The nanobody covers a patch of beta strands and adjoining loops on a coil-containing protein from an unclassified Caudoviricetes phage. Aromatic and other hydrophobic side chains lie exposed on the strands, bordered by mostly acidic residues and a lysine.

Target sequence: MKIIEGRIVKPVPLEELKGGDVFLFENDYYMKTIGFVKDVGHLGVVNLETGDRFEMLRSEQVVPVEAELHIK

Starting nanobody: QVQLQESGGGLVQPGGSLRLSCAASGRLALMQPMSWFRQAPGKEREFVATASYSGDITFYADSVQGRFTVSRDNAKNTVYLQMNSLKPEDTAVYYCAISRSIDDPEDVAYWGQGTQVTVSS

The predicted pose of the binder on its target:
């Protein structure tokens, strides 16, 4: 995955992203998922380094990241 | 990196109370369902209680229902277990944990270090 850096990007609420969008949160890269999350007001995410799934508040401020997946 | 640190364990008389704390390393950890487990000597680790981030969904093991209360202080990134009416059978190492789902709290993603609770006269 190629991360484009050097651009100042304002945080946005997670709910403004689409499924598959990549974002930075607490120094890790995540992807927003589409799927059921039982806790109301939460959205699914996956840590792109570990594959671990988590849930986050839909209002949580995240930094959108332009990302490319390179298949070798 | 997700880290959890329990505190507040100790020695208490039967019928007494203790409050355990679990400090989470960041907002990601805090936003997950957070659970308490315990392990008595020679026994398997067992579920005690869980709470959703909002606190609207809580679930307790039958053995602690009505005596233990889980709560959260999200401003302090901390989850609490208030333990009242303690019995010798509550003696165990207590673990804070992040669960992957509120409806399957035994599916644990991350464990804390543990804190000892001893209930003895």
């Amino acid at each position: 995955m190629k991360i484009i850096e050097g651009r100042i990007v304002k945080p946005v609420p997670l709910e403004e992203l689409k499924g598959g969008d990549v974002f930075l949160f607490e120094n890790d890269y995540y992807m927003k998922t589409i799927g059921f999350v039982k806790d109301v007001g939460h959205l699914g995410v996956v840590n792109l380094e570990t594959g671990d799934r988590f849930e986050m508040l839909r209002s949580e401020q995240v930094v959108p990241v332009e990302a490319e997946l390179h298949i070798k | 990196q997700v880290q959890l640190q329990e505190s507040g364990g100790g020695l208490v008389q039967p019928g007494g109370s203790l409050r355990l704390s679990c400090a989470a390393s960041g907002r990601l950890a805090l936003m997950q369902p957070m659970s308490w487990f315990r392990q008595a000597p020679g026994k398997e680790r067992e579920f005690v209680a869980t709470a959703s981030y909002s606190g609207d969904i809580t679930f307790y093991a039958d053995s602690v229902q009505g005596r233990f209360t889980v709560s959260r202080d999200n401003a302090k990134n901390t989850v609490y277990l208030q333990m009242n009416s303690l019995k010798p059978e509550d003696t165990a190492v207590y673990y804070c944990a992040i669960s992957r789902s509120i409806d399957d709290p035994e599916d644990v993603a991350y464990w804390g270090q543990g804190t000892q609770v001893t209930v003895s006269s």

Every structure and outcome here is computed, so "better" means a better predicted interface, with no experiment behind it. Numbering runs sequentially along each chain rather than following an antibody scheme. Substitutions are always in the binder, and the contact partners named for them belong to the target. Each mutant is built on and compared with the reference, the best design so far, which is initially the starting nanobody.

## Mutant 1: R27Y/Y53V

Binder Arg27, in CDR1, packs against target Phe25, forms a salt bridge with Glu60 and hydrogen-bonds to Glu26 through its backbone. Binder Tyr53, in CDR2, rests on target His42 and Leu57. The mutant ranks far worse and has no reliable pose. Tyrosine cannot supply arginine's charge and valine has less reach than tyrosine, so either could be responsible.

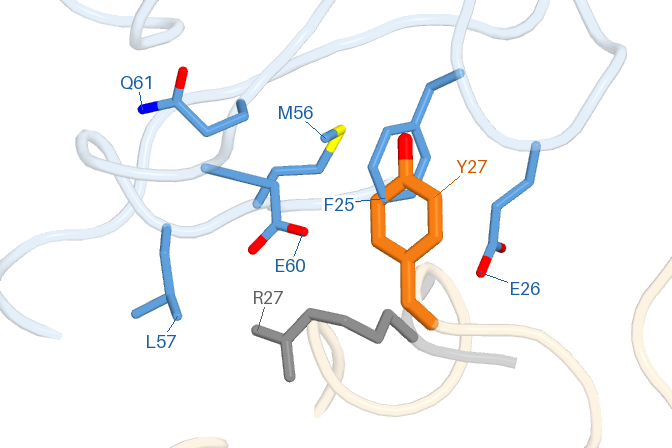
R27Y laid onto the reference pose near target Phe25, Glu26 and Glu60, with the old side chain gray, the new one orange and target residues blue. Only one of the repeated predictions is pictured each time, with dashes for its possible hydrogen bonds; the text counts only contacts that most of the models share.

## Mutant 2: R27Y/Y110R

The same replacement of Arg27 now comes with one in CDR3, where binder Tyr110 hydrogen-bonds to target Asp52 and leans on Phe54. The result is a large predicted loss, with the binder's placement uncertain. R27Y is common to both mutants so far, which casts suspicion on losing the Glu60 salt bridge without proving it.

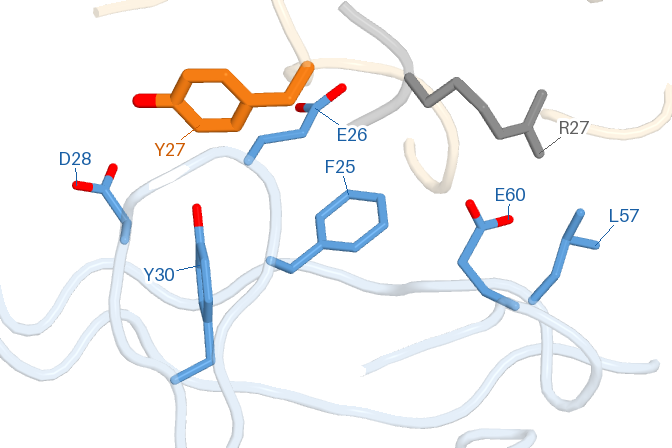
R27Y overlaid on the reference pose, with target Phe25, Glu26 and Glu60.

## Mutant 3: R27H/L28I/Y53W

Between them, binder Arg27 and Tyr53 touch target Glu60, His42 and Leu57. Binder Leu28 sits among target Phe25, Tyr30, Phe54 and Met56, its backbone bonded to Glu26. This combination scores far below the reference, and no convincing complex emerges. Mostly neutral histidine is probably a poor substitute for arginine, though the three effects cannot be separated.

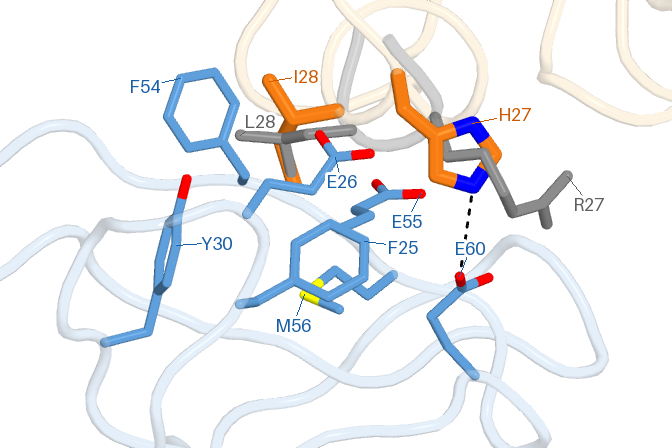
L28I and R27H beside target Phe25, Tyr30, Phe54, Met56 and Glu60.

## Mutant 4: Q32H/D103W/Y110L

Binder Gln32 lies against target Phe54 and Glu55 and hydrogen-bonds to the Glu55 backbone. In CDR3, Asp103 pairs with target Lys38, and Tyr110 bonds to target Asp52. The predicted loss is large. There is no dependable pose to inspect, but tryptophan cannot form the salt bridge and leucine cannot form the side-chain hydrogen bond, which may explain it.

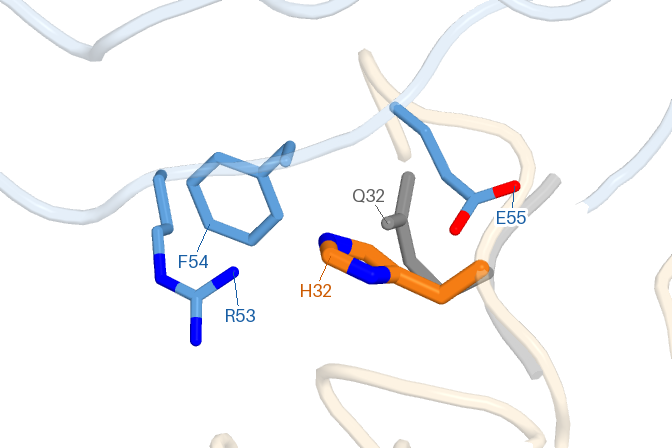
Q32H placed on the reference pose, next to target Phe54 and Glu55.

## Mutant 5: L28I/I102V

Binder Leu28 occupies the target's hydrophobic cluster, while Ile102 in CDR3 touches target Lys38. This mutant ranks better and becomes the reference. Ile28 keeps leucine's contacts with target Phe25, Tyr30, Phe54, Met56 and Glu26, and Val102 makes no lasting contact. Isoleucine's branching may fit the cluster better, but the contacts do not explain the gain or say which substitution earns it.

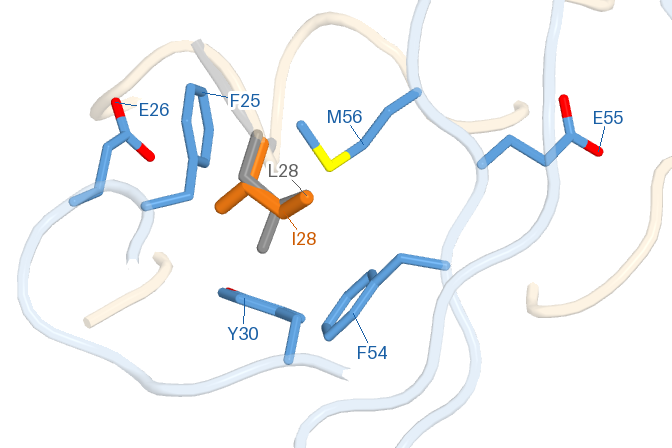
L28I among target Phe25, Tyr30, Phe54 and Met56.

## Mutant 6: S52N/D56Y/Y110R

In CDR2, binder Ser52 grazes target Asp39, and binder Asp56 has no consistent partner. Tyr110 contacts target Asp52 and Phe54. Together these substitutions give a predicted gain, and all are carried forward.

Binder Asn52 now packs against and hydrogen-bonds to target Asp39, although the Tyr53 backbone loses its own bond to that residue. Arg110 gives up Phe54 and forms a salt bridge with target Asp52, while Tyr56 stays out of contact. A more positive binder plausibly suits this acidic surface, but the credit belongs to the set. Arg110's acceptance here also points further toward R27Y as the problem in mutant 2.

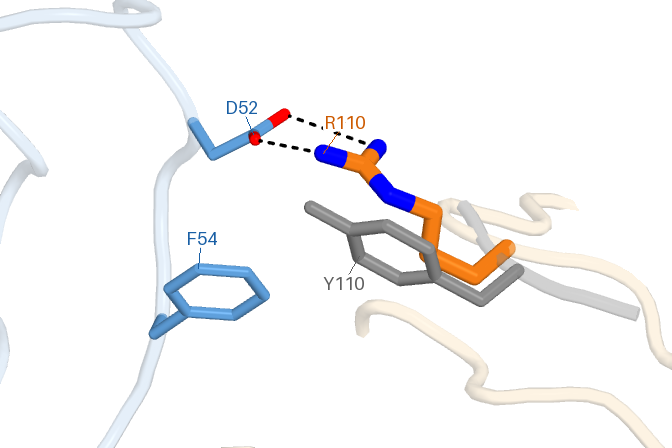
Y110R with target Asp52 and Phe54.

## Mutant 7: Q32R/P33Y/R110K

Binder Gln32 bonds to the backbone of target Glu55, Pro33 packs against that same residue, and Arg110 pairs with target Asp52. The mutant scores far below the reference and cannot be placed with confidence. Lysine preserves the charge at 110, so the likelier trouble is two larger side chains where CDR1 lies close to a target strand.

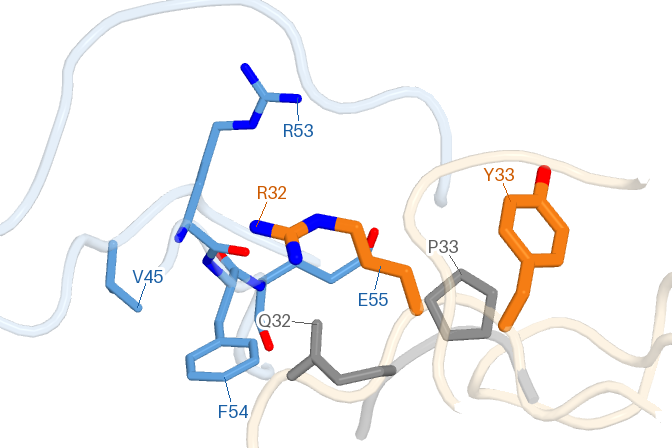
Q32R and P33Y superimposed on the reference pose, by target Arg53, Phe54 and Glu55.

## Mutant 8: G26K

Binder Gly26, in CDR1, only brushes target Glu26. With lysine there the design ranks better, giving a new reference. Lys26 packs along target Glu26, hydrogen-bonds to its backbone and reaches target Asp28 for a salt bridge, while binder Met31 loses touch with target Leu57. As a lone substitution, G26K owns the gain, probably because a long cationic side chain engages an acidic edge that glycine leaves unused.

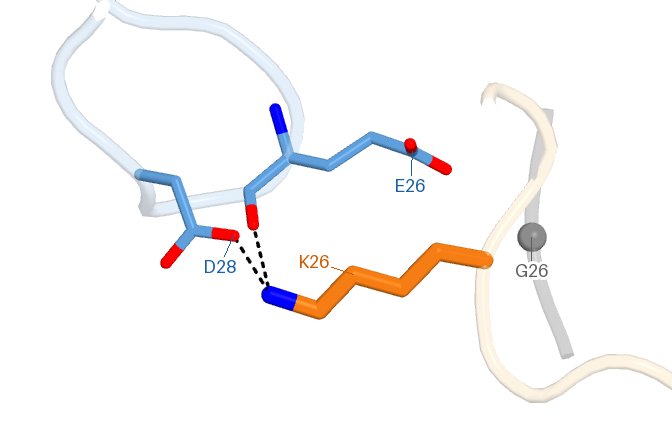
G26K next to target Glu26 and Asp28.

## Mutant 9: D103H/R110K

Both residues make salt bridges, binder Asp103 with target Lys38 and binder Arg110 with target Asp52. Replacing them brings a predicted loss. Lys110 keeps its pairing, but His103 has no stable contact. Binder Ile98 picks up target Phe54 and Ser101 picks up Lys38, evidently without compensating. The missing negative charge opposite Lys38 is the likelier cause.

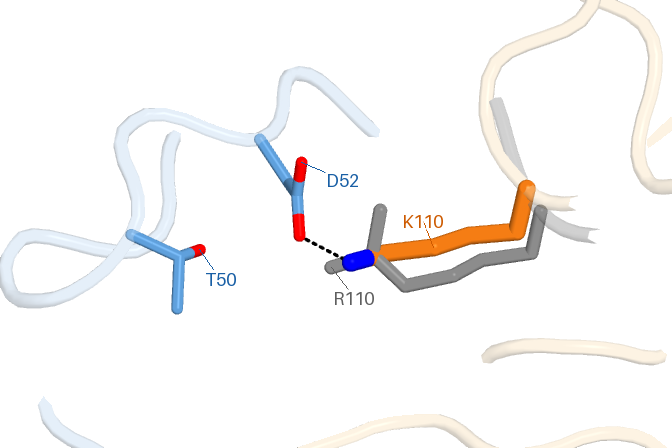
R110K near target Thr50 and Asp52.

## Mutant 10: R27V/I28A/D103R

Binder Arg27 pairs with target Glu60, Ile28 now packs against Tyr30, Phe54 and Met56, and Asp103 pairs with Lys38. This one ranks far worse, with no trustworthy pose. Each change is a plausible liability: valine removes a charge, alanine leaves the hydrophobic cluster underfilled, and arginine puts a positive charge opposite the target's lysine.

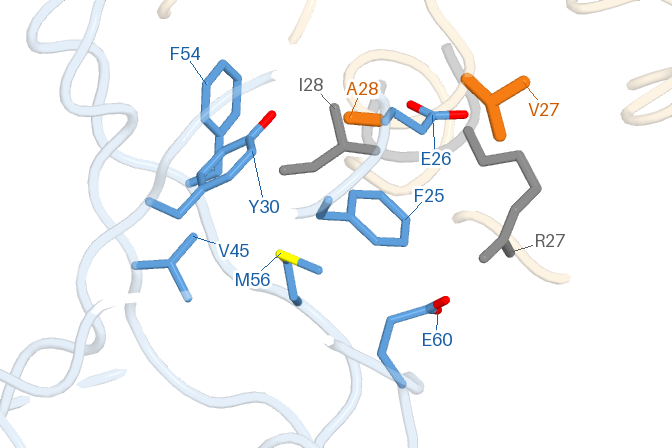
I28A and R27V with target Tyr30, Phe54, Met56 and Glu60.

## Mutant 11: N52S

In the current reference, binder Asn52 makes only glancing contact with target Asp39. Restoring the original serine scores below the reference. Ser52 touches Asp39 just as lightly, so the contacts offer no explanation. The single reversion nevertheless shows that the predictions prefer asparagine in this background.

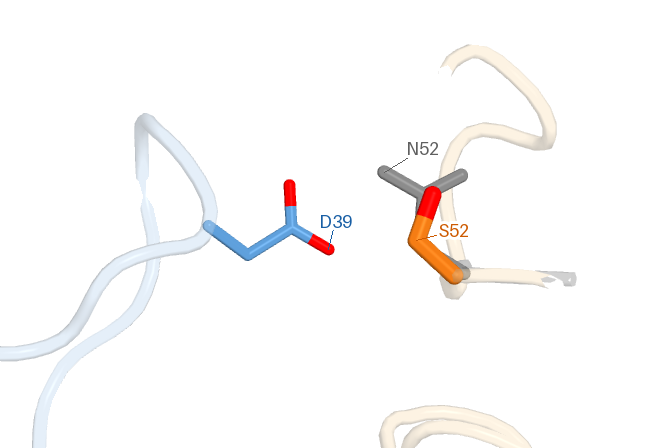
N52S beside target Asp39.

## Mutant 12: Q32E/Y53F

Binder Gln32 hydrogen-bonds to the target Glu55 backbone, and Tyr53 lies on His42 and Leu57. Both replacements roughly preserve shape. The predicted loss is large, and the docking becomes unreliable. Glutamate lacks glutamine's hydrogen-bond donor and brings negative charge beside Glu55, which seems the stronger explanation, though the missing tyrosine hydroxyl may also matter.

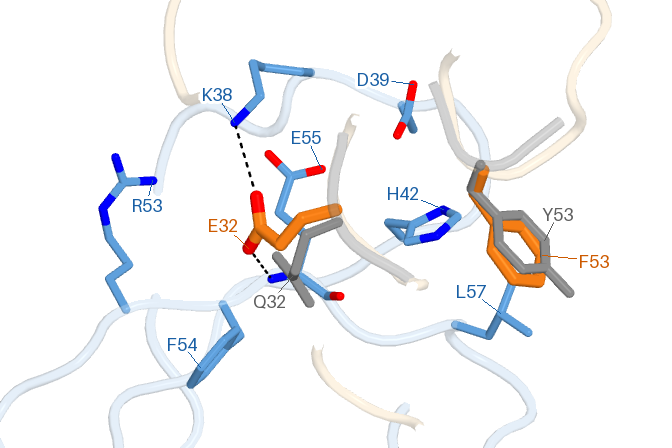
Q32E and Y53F with target His42, Phe54, Glu55 and Leu57.

## Mutant 13: K26R/R27G/I28V

These CDR1 neighbors have different jobs: binder Lys26 pairs with target Asp28, Arg27 pairs with Glu60, and Ile28 fills the hydrophobic cluster. The mutant scores far below the reference. Arg26 reproduces lysine's contacts, and the backbone bonds to target Glu26 survive. However, Gly27 loses the salt bridge, and Val28 keeps Phe54 but lets go of Tyr30 and Met56. Those lost side-chain contacts probably drive the drop.

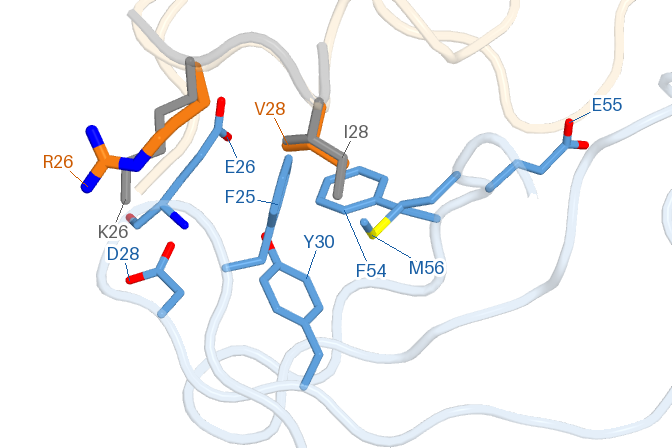
I28V and K26R with target Glu26, Asp28, Tyr30, Phe54 and Met56.

## Mutant 14: R27L/I28V

Binder Arg27, the partner of target Glu60, becomes hydrophobic, and Ile28 is shortened where it meets Tyr30, Phe54 and Met56. The design ranks worse. Leu27 retains only the backbone bond to target Glu26, while Val28 reaches Phe54 and Met56 but misses Tyr30. The decline is smaller than in mutant 13, perhaps because Met56 stays engaged or because leucine leaves the loop less floppy than glycine does.

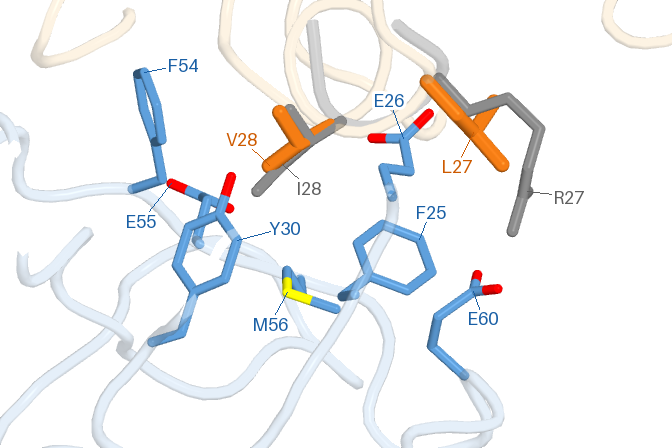
I28V and R27L near target Tyr30, Phe54, Met56 and Glu60.

## Mutant 15: M31H/Y53H/R110N

Binder Met31, in CDR1, packs against target Phe25, Met56 and Glu60. Tyr53 covers His42 and Leu57, and Arg110 pairs with target Asp52. A large predicted loss follows, with no well-defined binding mode. The histidines make two packing positions more polar and asparagine removes a charge, so the damage may be spread across all three loops.

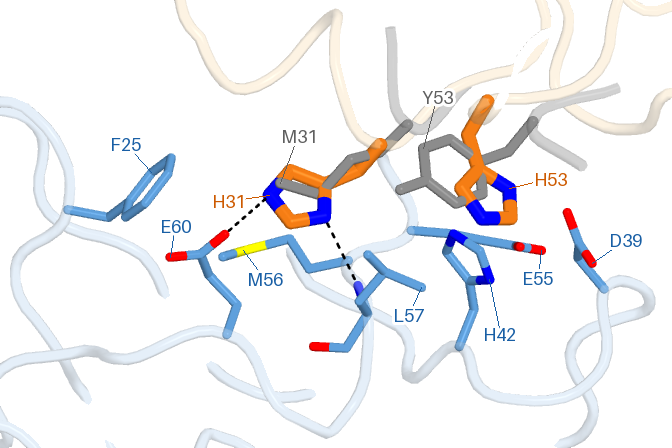
M31H and Y53H with target Phe25, His42, Met56 and Leu57.

## Mutant 16: M31L/Y53I

Here binder Met31, against target Phe25 and Met56, and Tyr53, against His42 and Leu57, both become branched aliphatic residues. The pair ranks far worse and yields no credible pose. Hydrophobicity alone appears insufficient: methionine's flexible chain, tyrosine's flat ring or both may be needed for the fit.

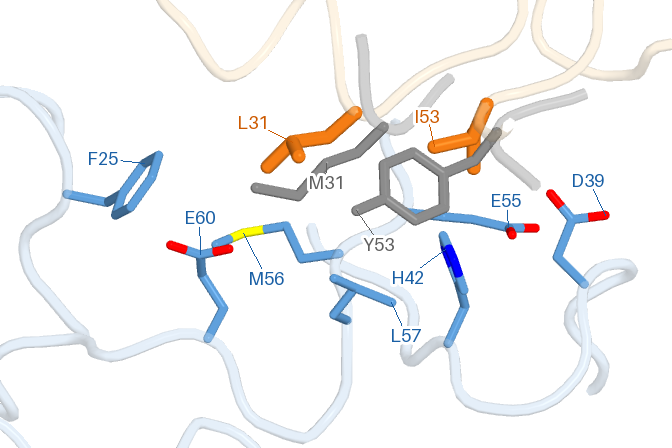
M31L and Y53I beside target Phe25, His42, Met56 and Leu57.

## Mutant 17: I28V/D103P

Binder Ile28 contacts target Tyr30, Phe54 and Met56, and Asp103 makes the salt bridge to Lys38. The mutant scores far below the reference. Of that hydrophobic group Val28 holds only Phe54, and Pro103 has no persistent contact. Binder Ile98 gains packing on Phe54 and the Arg100 backbone bonds to Lys38, but these apparently cannot offset weakening CDR1 and CDR3 together.

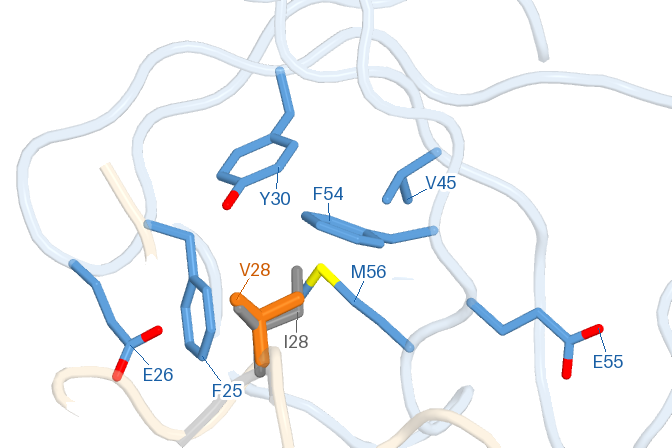
I28V facing target Tyr30, Phe54 and Met56.

## Mutant 18: R27K/Y53D

Binder Arg27 is paired with target Glu60, and Tyr53 is packed against His42 and Leu57. The outcome is a predicted loss. Lys27 preserves both the salt bridge and the backbone bond to target Glu26. Asp53 touches and hydrogen-bonds to His42, but loses Leu57 and sits close to the like-charged target Asp39, making it the likelier culprit. Elsewhere, binder Gln32 stops packing on Glu55, and Ser101 replaces Asp103 in packing on Lys38.

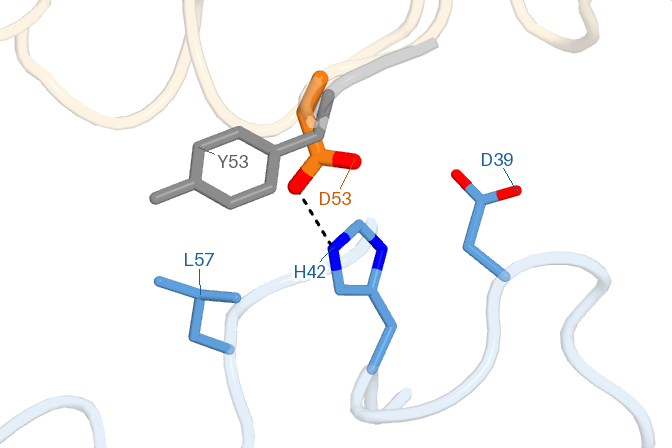
Y53D among target Asp39, His42 and Leu57.

## What this target wants from a binder

The best design is mutant 8, which carries G26K/L28I/S52N/D56Y/I102V/Y110R relative to the start. It ranks far better than the starting nanobody, and its interface is predicted with confidence.

Final nanobody: QVQLQESGGGLVQPGGSLRLSCAASKRIALMQPMSWFRQAPGKEREFVATANYSGYITFYADSVQGRFTVSRDNAKNTVYLQMNSLKPEDTAVYYCAISRSVDDPEDVARWGQGTQVTVSS

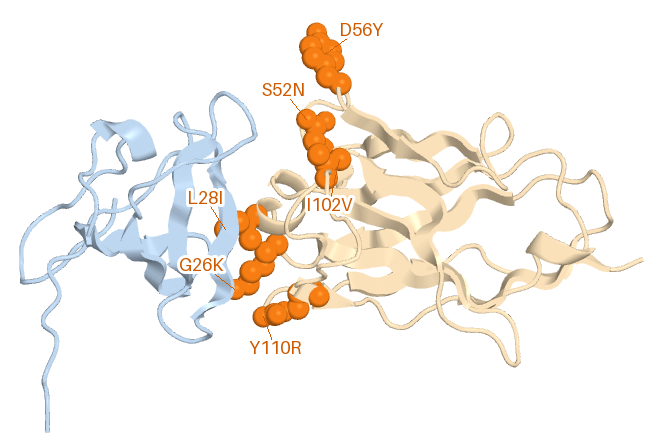
The whole final complex, with the target pale blue, the binder pale orange and side chains that differ from the start as orange spheres.

The predictions favor a well-filled hydrophobic center with matched charges around it, and CDR1 carries most of the interface. They favor isoleucine at binder position 28 against target Tyr30, Phe54 and Met56, with methionine at 31 covering Phe25 and Met56. Position 32 suits a neutral glutamine that can bond to the target Glu55 backbone. In CDR2, tyrosine at 53 covers target His42 and Leu57, and asparagine beats serine at 52 for reasons the contacts leave open.

Around the rim, the predictions favor positive side chains at binder positions 26, 27 and 110, facing target Asp28, Glu60 and Asp52 respectively. Lysine and arginine can each make these salt bridges, though the swaps appear only in mutants that rank worse overall. Position 103 wants the opposite charge, an aspartate for target Lys38.

The changes to avoid are shrinking binder residue 28, removing the charge at 27 or 103, crowding 32 and 33, and putting acids at 32 or 53 near the target's own. Only G26K and N52S are tested alone, so the other preferences are inferences from combined substitutions.